# Side-chain changes in a minibinder against a bacterial PIN domain protein

The binder covers a surface formed by two helices of the target and the loops that follow them, a mix of charged side chains, hydrophobic patches and exposed backbone. The target is a bacterial nucleic acid-binding protein containing a PIN domain, and the binder is a helical protein of 67 residues. All structures and effects on binding described here are predicted by computation, not measured.

Target sequence: MILVDSSIWVCYYRAEGEEKIKKTIKEAISNDLIAINGIIMVEILSGISRKEEYKKVESDFLGFHILPLDEKAFLDASELGSSLRREGIRVPSTDLIIAASAISYGHILYHMDSHFDLVSKHTKLEAKNYGKKK

Starting binder: SKLAAEVRVAARQAARVFTREGRELTEEEGREALDDFLAEMGVEDLTPEQREDAFRRMLELAYELMQ

Each variant makes one change to the best design so far and is compared with it.

## The flanks of the interface

Glu40Asp shortens a residue in binder helix 2 that forms a salt bridge with target Lys56 and lies near the like-charged Asp60. The modelled interface is essentially unchanged, and the change is not kept. Asp40 has no steady target contact, so the lost attraction and repulsion may roughly cancel.

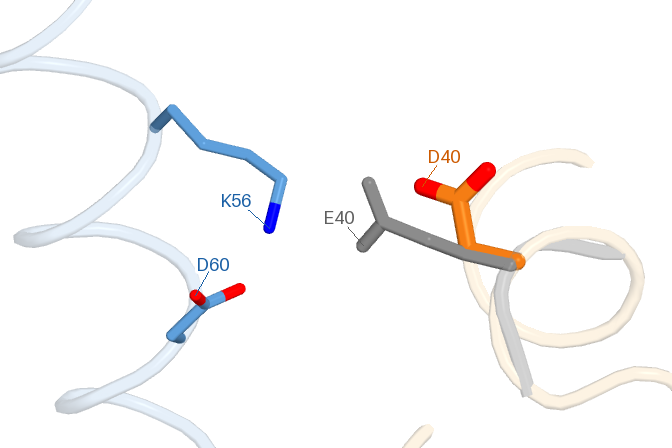
Glu40Asp with target Lys56 and Asp60; in the close-ups, the old side chain is gray, the new one orange and target residues blue. Here and below, any dashes link polar atoms that lie close in one sampled model; the discussion ignores those that don't recur across predictions.

Glu6Asp shortens a residue in binder helix 1 that rests against target Ser30. The modelled interface deteriorates, and no reliable binding arrangement emerges. Aspartate may be too short to preserve the contact.

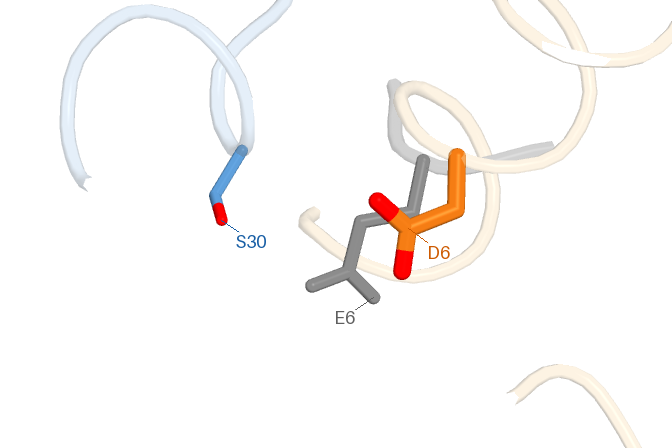
Glu6Asp with target Ser30.

Glu6Gln keeps the length of the side chain touching Ser30 but removes its charge. This time the modelled interface improves, and Gln6 is carried forward. It still lies against Ser30, so the contacts do not explain the gain, although a neutral amide may be easier to shield from water than a carboxylate.

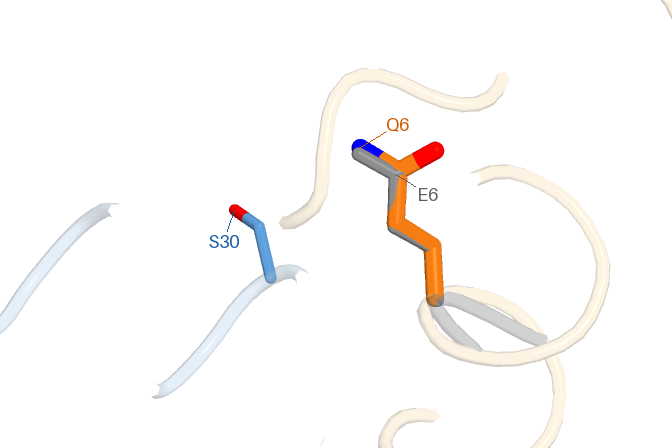
Glu6Gln with target Ser30.

## Helix 1 and the target surface around Asp32 and Gly63

Gln13Asn shortens a binder residue that hydrogen-bonds to the backbone of target Ser59 and touches Gly63. The modelled interface deteriorates sharply, leaving the binder's placement uncertain. Asparagine has the same amide but probably cannot reach as far across the gap.

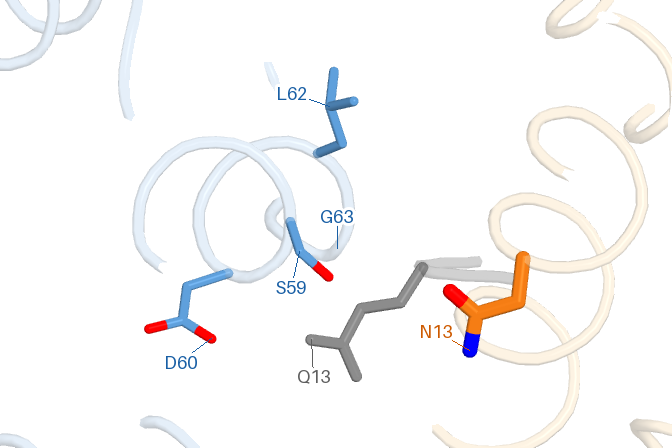
Gln13Asn with target Ser59, Asp60, Leu62 and Gly63.

Arg16Met replaces a binder arginine that hydrogen-bonds to the backbone of target Leu62 and Phe64 while lying against Leu62 and Ile66. A large deterioration of the modelled interface follows, with no dependable pose. Methionine is long and flexible but cannot donate hydrogen bonds, which are likely what anchors this position.

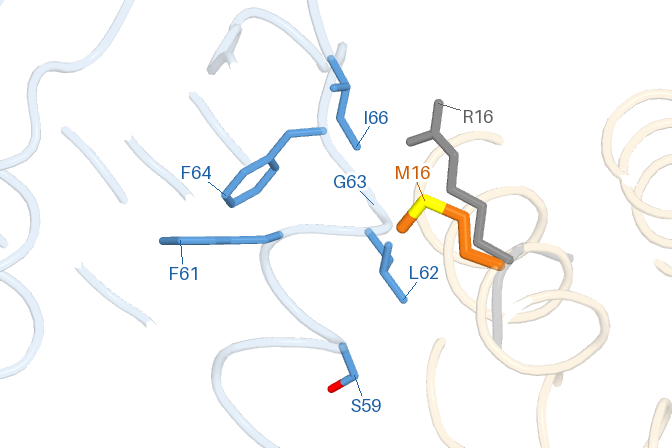
Arg16Met with target Leu62, Gly63, Phe64 and Ile66.

Arg8Leu removes the charge from a binder residue that pairs with target Asp32. The modelled interface holds about level, and Arg8 stays. Leu8 only grazes Asp32, suggesting that this salt bridge is dispensable, perhaps because binder Arg12 also engages the aspartate.

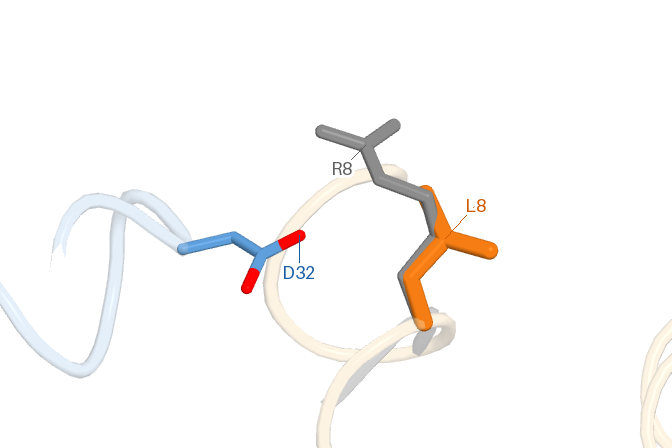
Arg8Leu with target Asp32.

Arg12Lys alters that other partner of Asp32, which also touches target Gly63 and hydrogen-bonds to its backbone. Although the charge is conserved, the modelled interface deteriorates greatly and the binder has no clear placement. Arginine's broad, flat guanidinium group can probably span Asp32 and the backbone in a way that lysine's amine cannot.

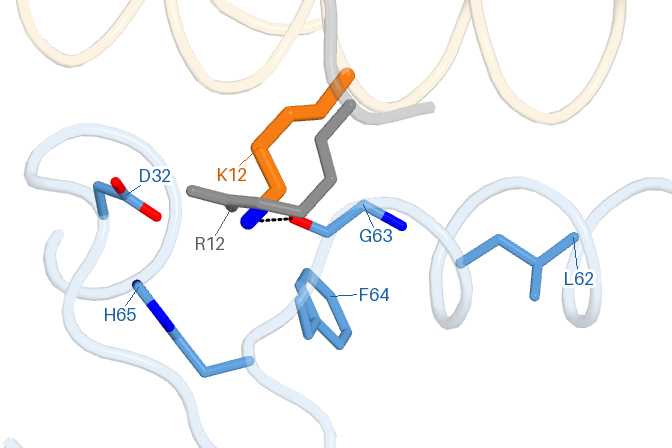
Arg12Lys with target Asp32, Gly63, Phe64 and His65.

Val9Gln puts a longer, polar residue where the binder's valine fits against target Asp32 and Gly63. The modelled interface deteriorates severely, and no trustworthy pose is found. The space probably suits a compact nonpolar group that lets the helix sit close.

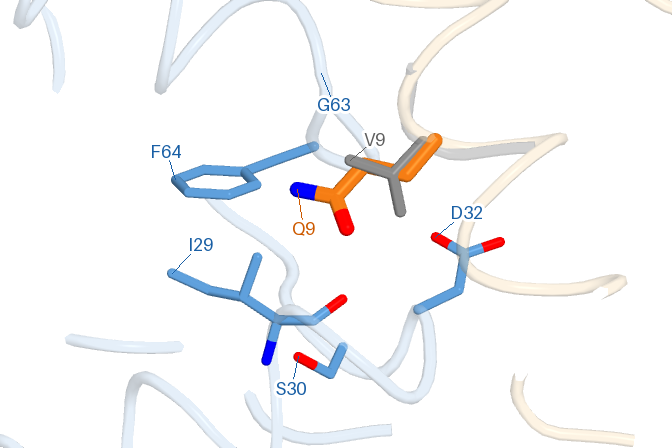
Val9Gln with target Ile29, Asp32, Gly63 and Phe64.

Arg12Gln offers a neutral amide in place of the binder arginine linking Asp32 and Gly63. The deterioration of the modelled interface is large, and the binding arrangement is unresolved. Glutamine can donate hydrogen bonds, but it likely lacks the reach and charge needed here.

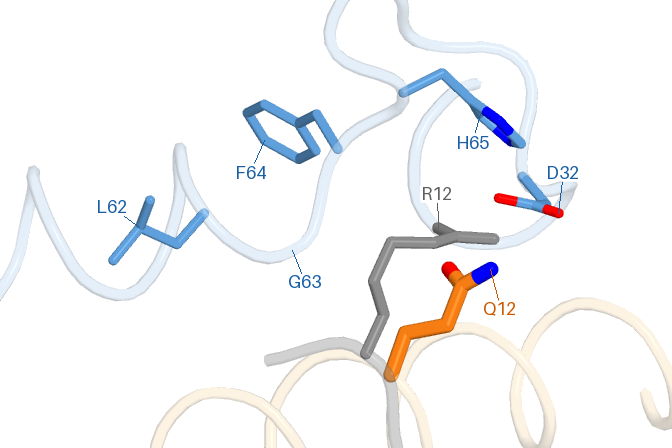
Arg12Gln with target Asp32, Gly63, Phe64 and His65.

Arg16Tyr places an aromatic ring at the binder position that contacts target Leu62, Phe64 and Ile66. The modelled interface deteriorates steeply, without a credible pose. A hydroxyl on a rigid ring seems no better able than methionine to reproduce arginine's bonds to the backbone.

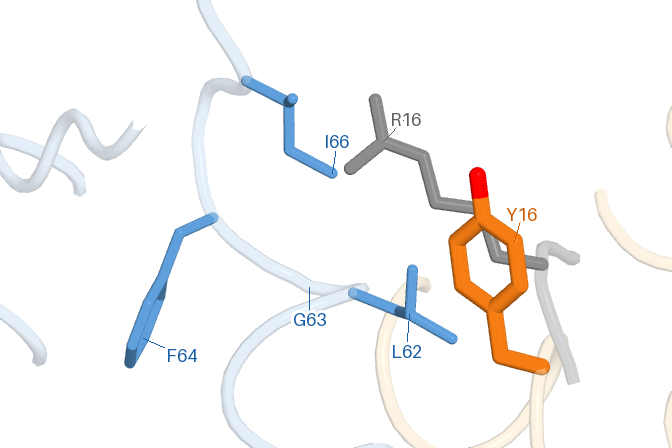
Arg16Tyr with target Leu62, Gly63, Phe64 and Ile66.

Arg12Met keeps a long side chain on the binder between Asp32 and Gly63 but makes it nonpolar. Here the modelled interface deteriorates heavily, and the binder's position is uncertain. Length alone is apparently insufficient without a group that can form the salt bridge and hydrogen bond.

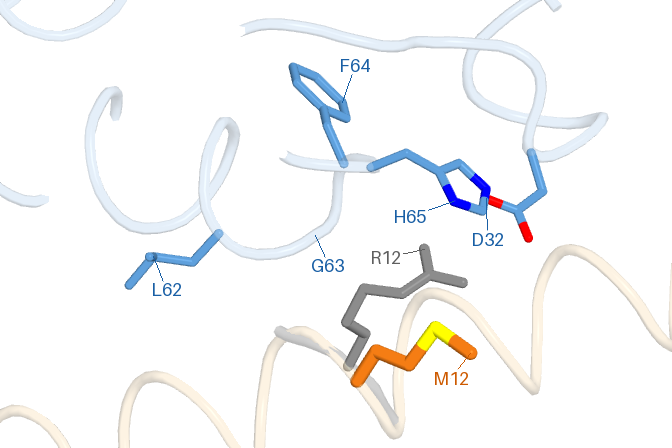
Arg12Met with target Asp32, Gly63, Phe64 and His65.

Gln13Arg lengthens the binder residue that meets Gly63 and the Ser59 backbone, and gives it a positive charge. The modelled interface improves, so Arg13 joins Gln6 in the best design so far. Arg13 keeps those contacts, engages the Ser59 side chain and forms a salt bridge with target Asp60. These additions probably outweigh its proximity to the positive target Lys56 and the packing lost elsewhere: binder Arg12 with Gly63, Phe37 with Ser59, and Met41 with Ile29.

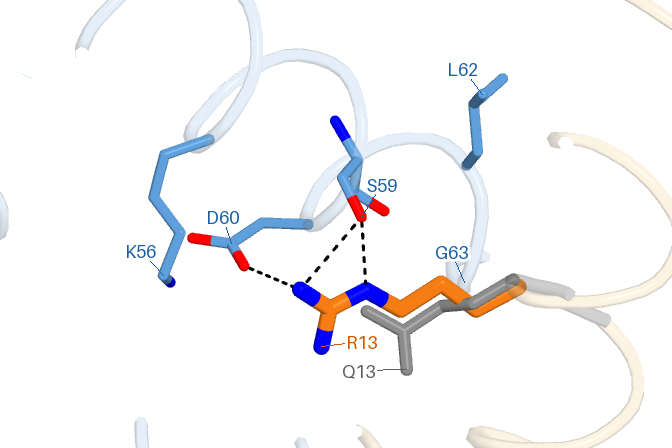
Gln13Arg with target Lys56, Ser59, Asp60 and Gly63.

## Helix 3, away from the target

Glu60Pro changes a residue in binder helix 3 that has no steady contact with the target. The modelled interface improves greatly, and Pro60 is retained.

The proline makes no steady contact either, but the interface shifts. Binder Gln6 gains a hydrogen bond to Ser30, Arg12 returns to Gly63, and Val17 meets Leu62, while Arg13 loses its hydrogen bonds to Ser59 and Arg16 leaves Ile66. Proline tends to bend or break helices and may alter how the binder's helices sit together, but the contacts do not establish the cause.

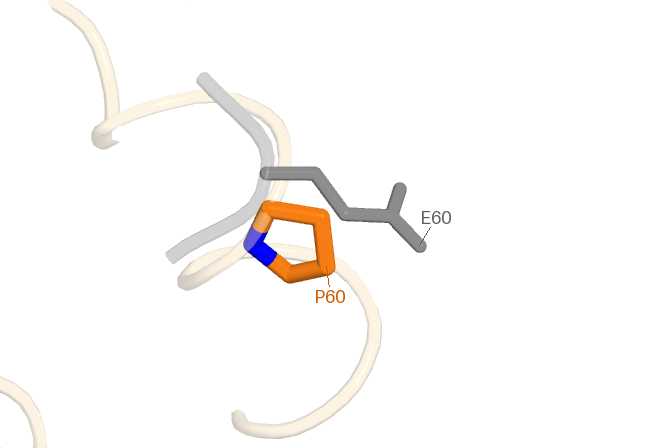
Glu60Pro in the binder, with no target residue close enough to be drawn.

## The center of the interface

Arg12Asn shortens the binder residue that bonds to Asp32 and the Gly63 backbone and now also touches target His65. The modelled interface deteriorates. Asn12 keeps only the packing against Gly63, and binder Arg13 loses its own contact with that glycine. The missing polar interactions are the likely cost. The drop is smaller than for the earlier replacements of Arg12, but the parent design differs, so asparagine is not necessarily a better substitute.

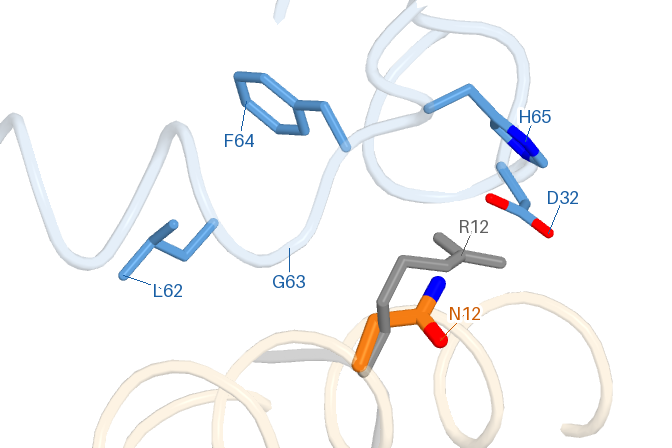
Arg12Asn with target Asp32, Gly63, Phe64 and His65.

Arg13Leu puts a branched hydrocarbon where the binder's arginine pairs with target Asp60 and lies against Ser59 and Gly63. The modelled interface deteriorates markedly. Leu13 merely brushes Ser59, Leu62 and Gly63, and binder Val17 loses Leu62, although Arg16 regains Ile66. Taken with the asparagine result, this suggests that position 13 needs both length and a polar tip.

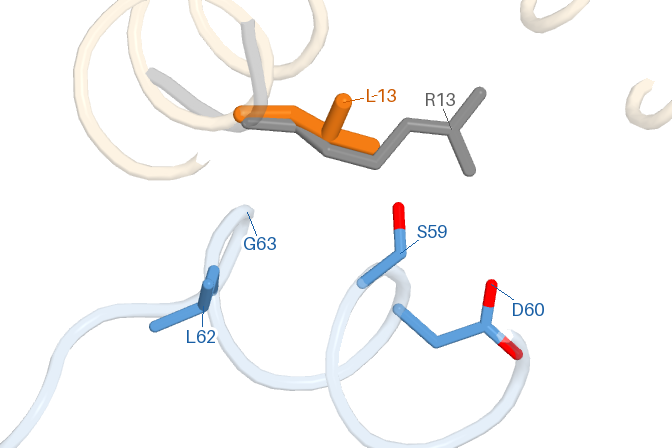
Arg13Leu with target Ser59, Asp60, Leu62 and Gly63.

## The surface from Glu27 to His65

Met41Asn introduces a short polar residue in binder helix 2, where methionine covers target Ile29 and Ser30. The result is a deterioration of the modelled interface. Asn41 scarcely reaches either residue, and binder Gln6 loses its hydrogen bond to Ser30, while Arg16 recovers Ile66. A long nonpolar side chain probably complements the hydrophobic Ile29 better.

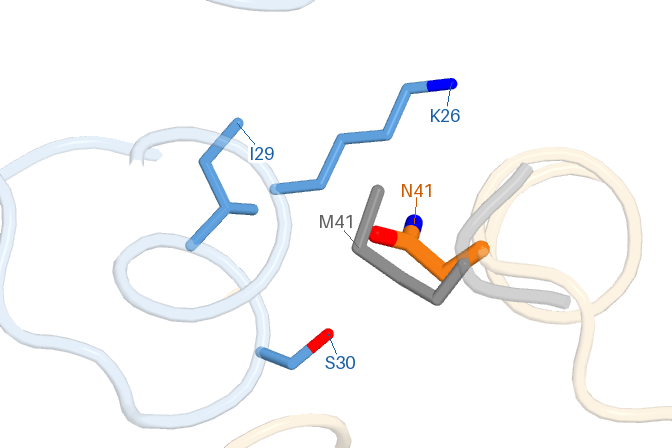
Met41Asn with target Lys26, Ile29 and Ser30.

Lys2Arg exchanges positive residues near the start of binder helix 1, where lysine forms a salt bridge with target Glu27. The modelled interface remains much the same, and Lys2 stays. Arg2 preserves the salt bridge, though binder Met41 loses contact with Ser30. Either cation appears to serve at this edge.

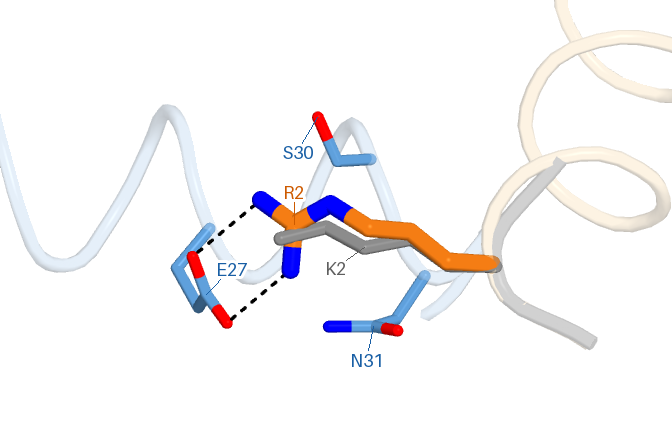
Lys2Arg with target Glu27, Ser30 and Asn31.

Arg12Tyr brings an aromatic ring to the binder position that contacts Asp32, Gly63 and His65. The modelled interface deteriorates drastically, and no convincing pose remains. Like the other replacements here, tyrosine presumably cannot supply both the salt bridge and the backbone hydrogen bond.

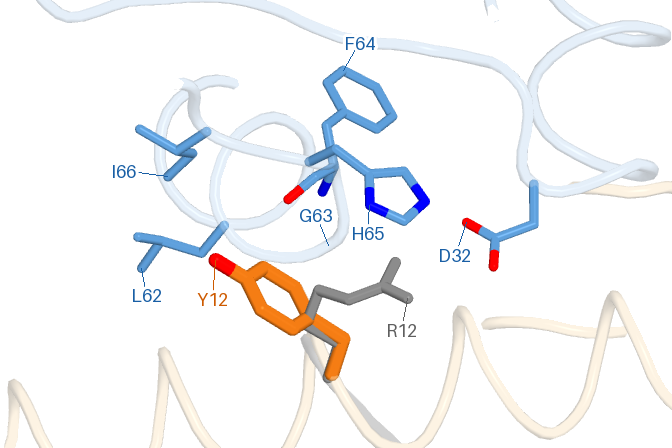
Arg12Tyr with target Asp32, Gly63, Phe64 and His65.

## What the target wants from a binder

The best design overall carries Glu6Gln + Gln13Arg + Glu60Pro. Its interface is predicted with confidence and is modelled as far better than the starting one.

Final binder: SKLAAQVRVAARRAARVFTREGRELTEEEGREALDDFLAEMGVEDLTPEQREDAFRRMLPLAYELMQ

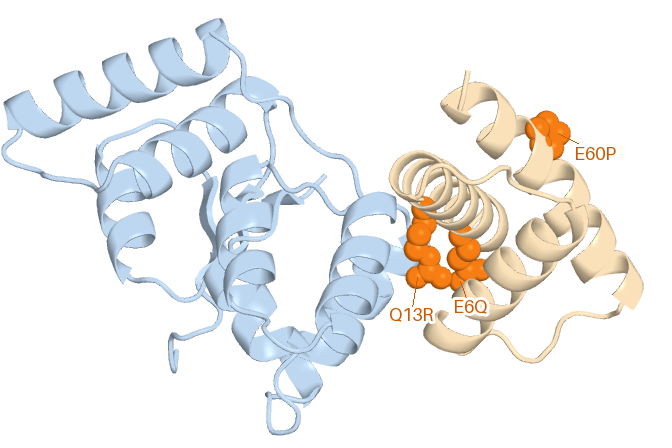
The final complex, with the target pale blue, the binder pale orange and the side chains that differ from the start shown as orange spheres.

The predictions favor an interface carried by arginines along one face of binder helix 1. Arg12 links target Asp32 to the Gly63 backbone, and Arg16 bonds to the backbone of Leu62 and Phe64. Every replacement tried at either position is unfavorable, even lysine at 12. Position 13 calls for a long polar side chain, preferably arginine, which reaches target Asp60.

Around this core, the predictions favor compact, nonpolar Val9 against target Asp32 and Gly63, neutral Gln6 at Ser30, and long, hydrophobic Met41 over Ile29. Binder positions 2, 8 and 40 tolerate the changes tried, so their salt bridges appear secondary or replaceable. Pro60 brings the largest predicted gain, but its effect seems indirect and may be specific to this scaffold.

The changes to avoid, by these predictions, are replacing Arg12 or Arg16, shortening the side chains at positions 6, 13 and 41, and putting a larger polar residue at position 9.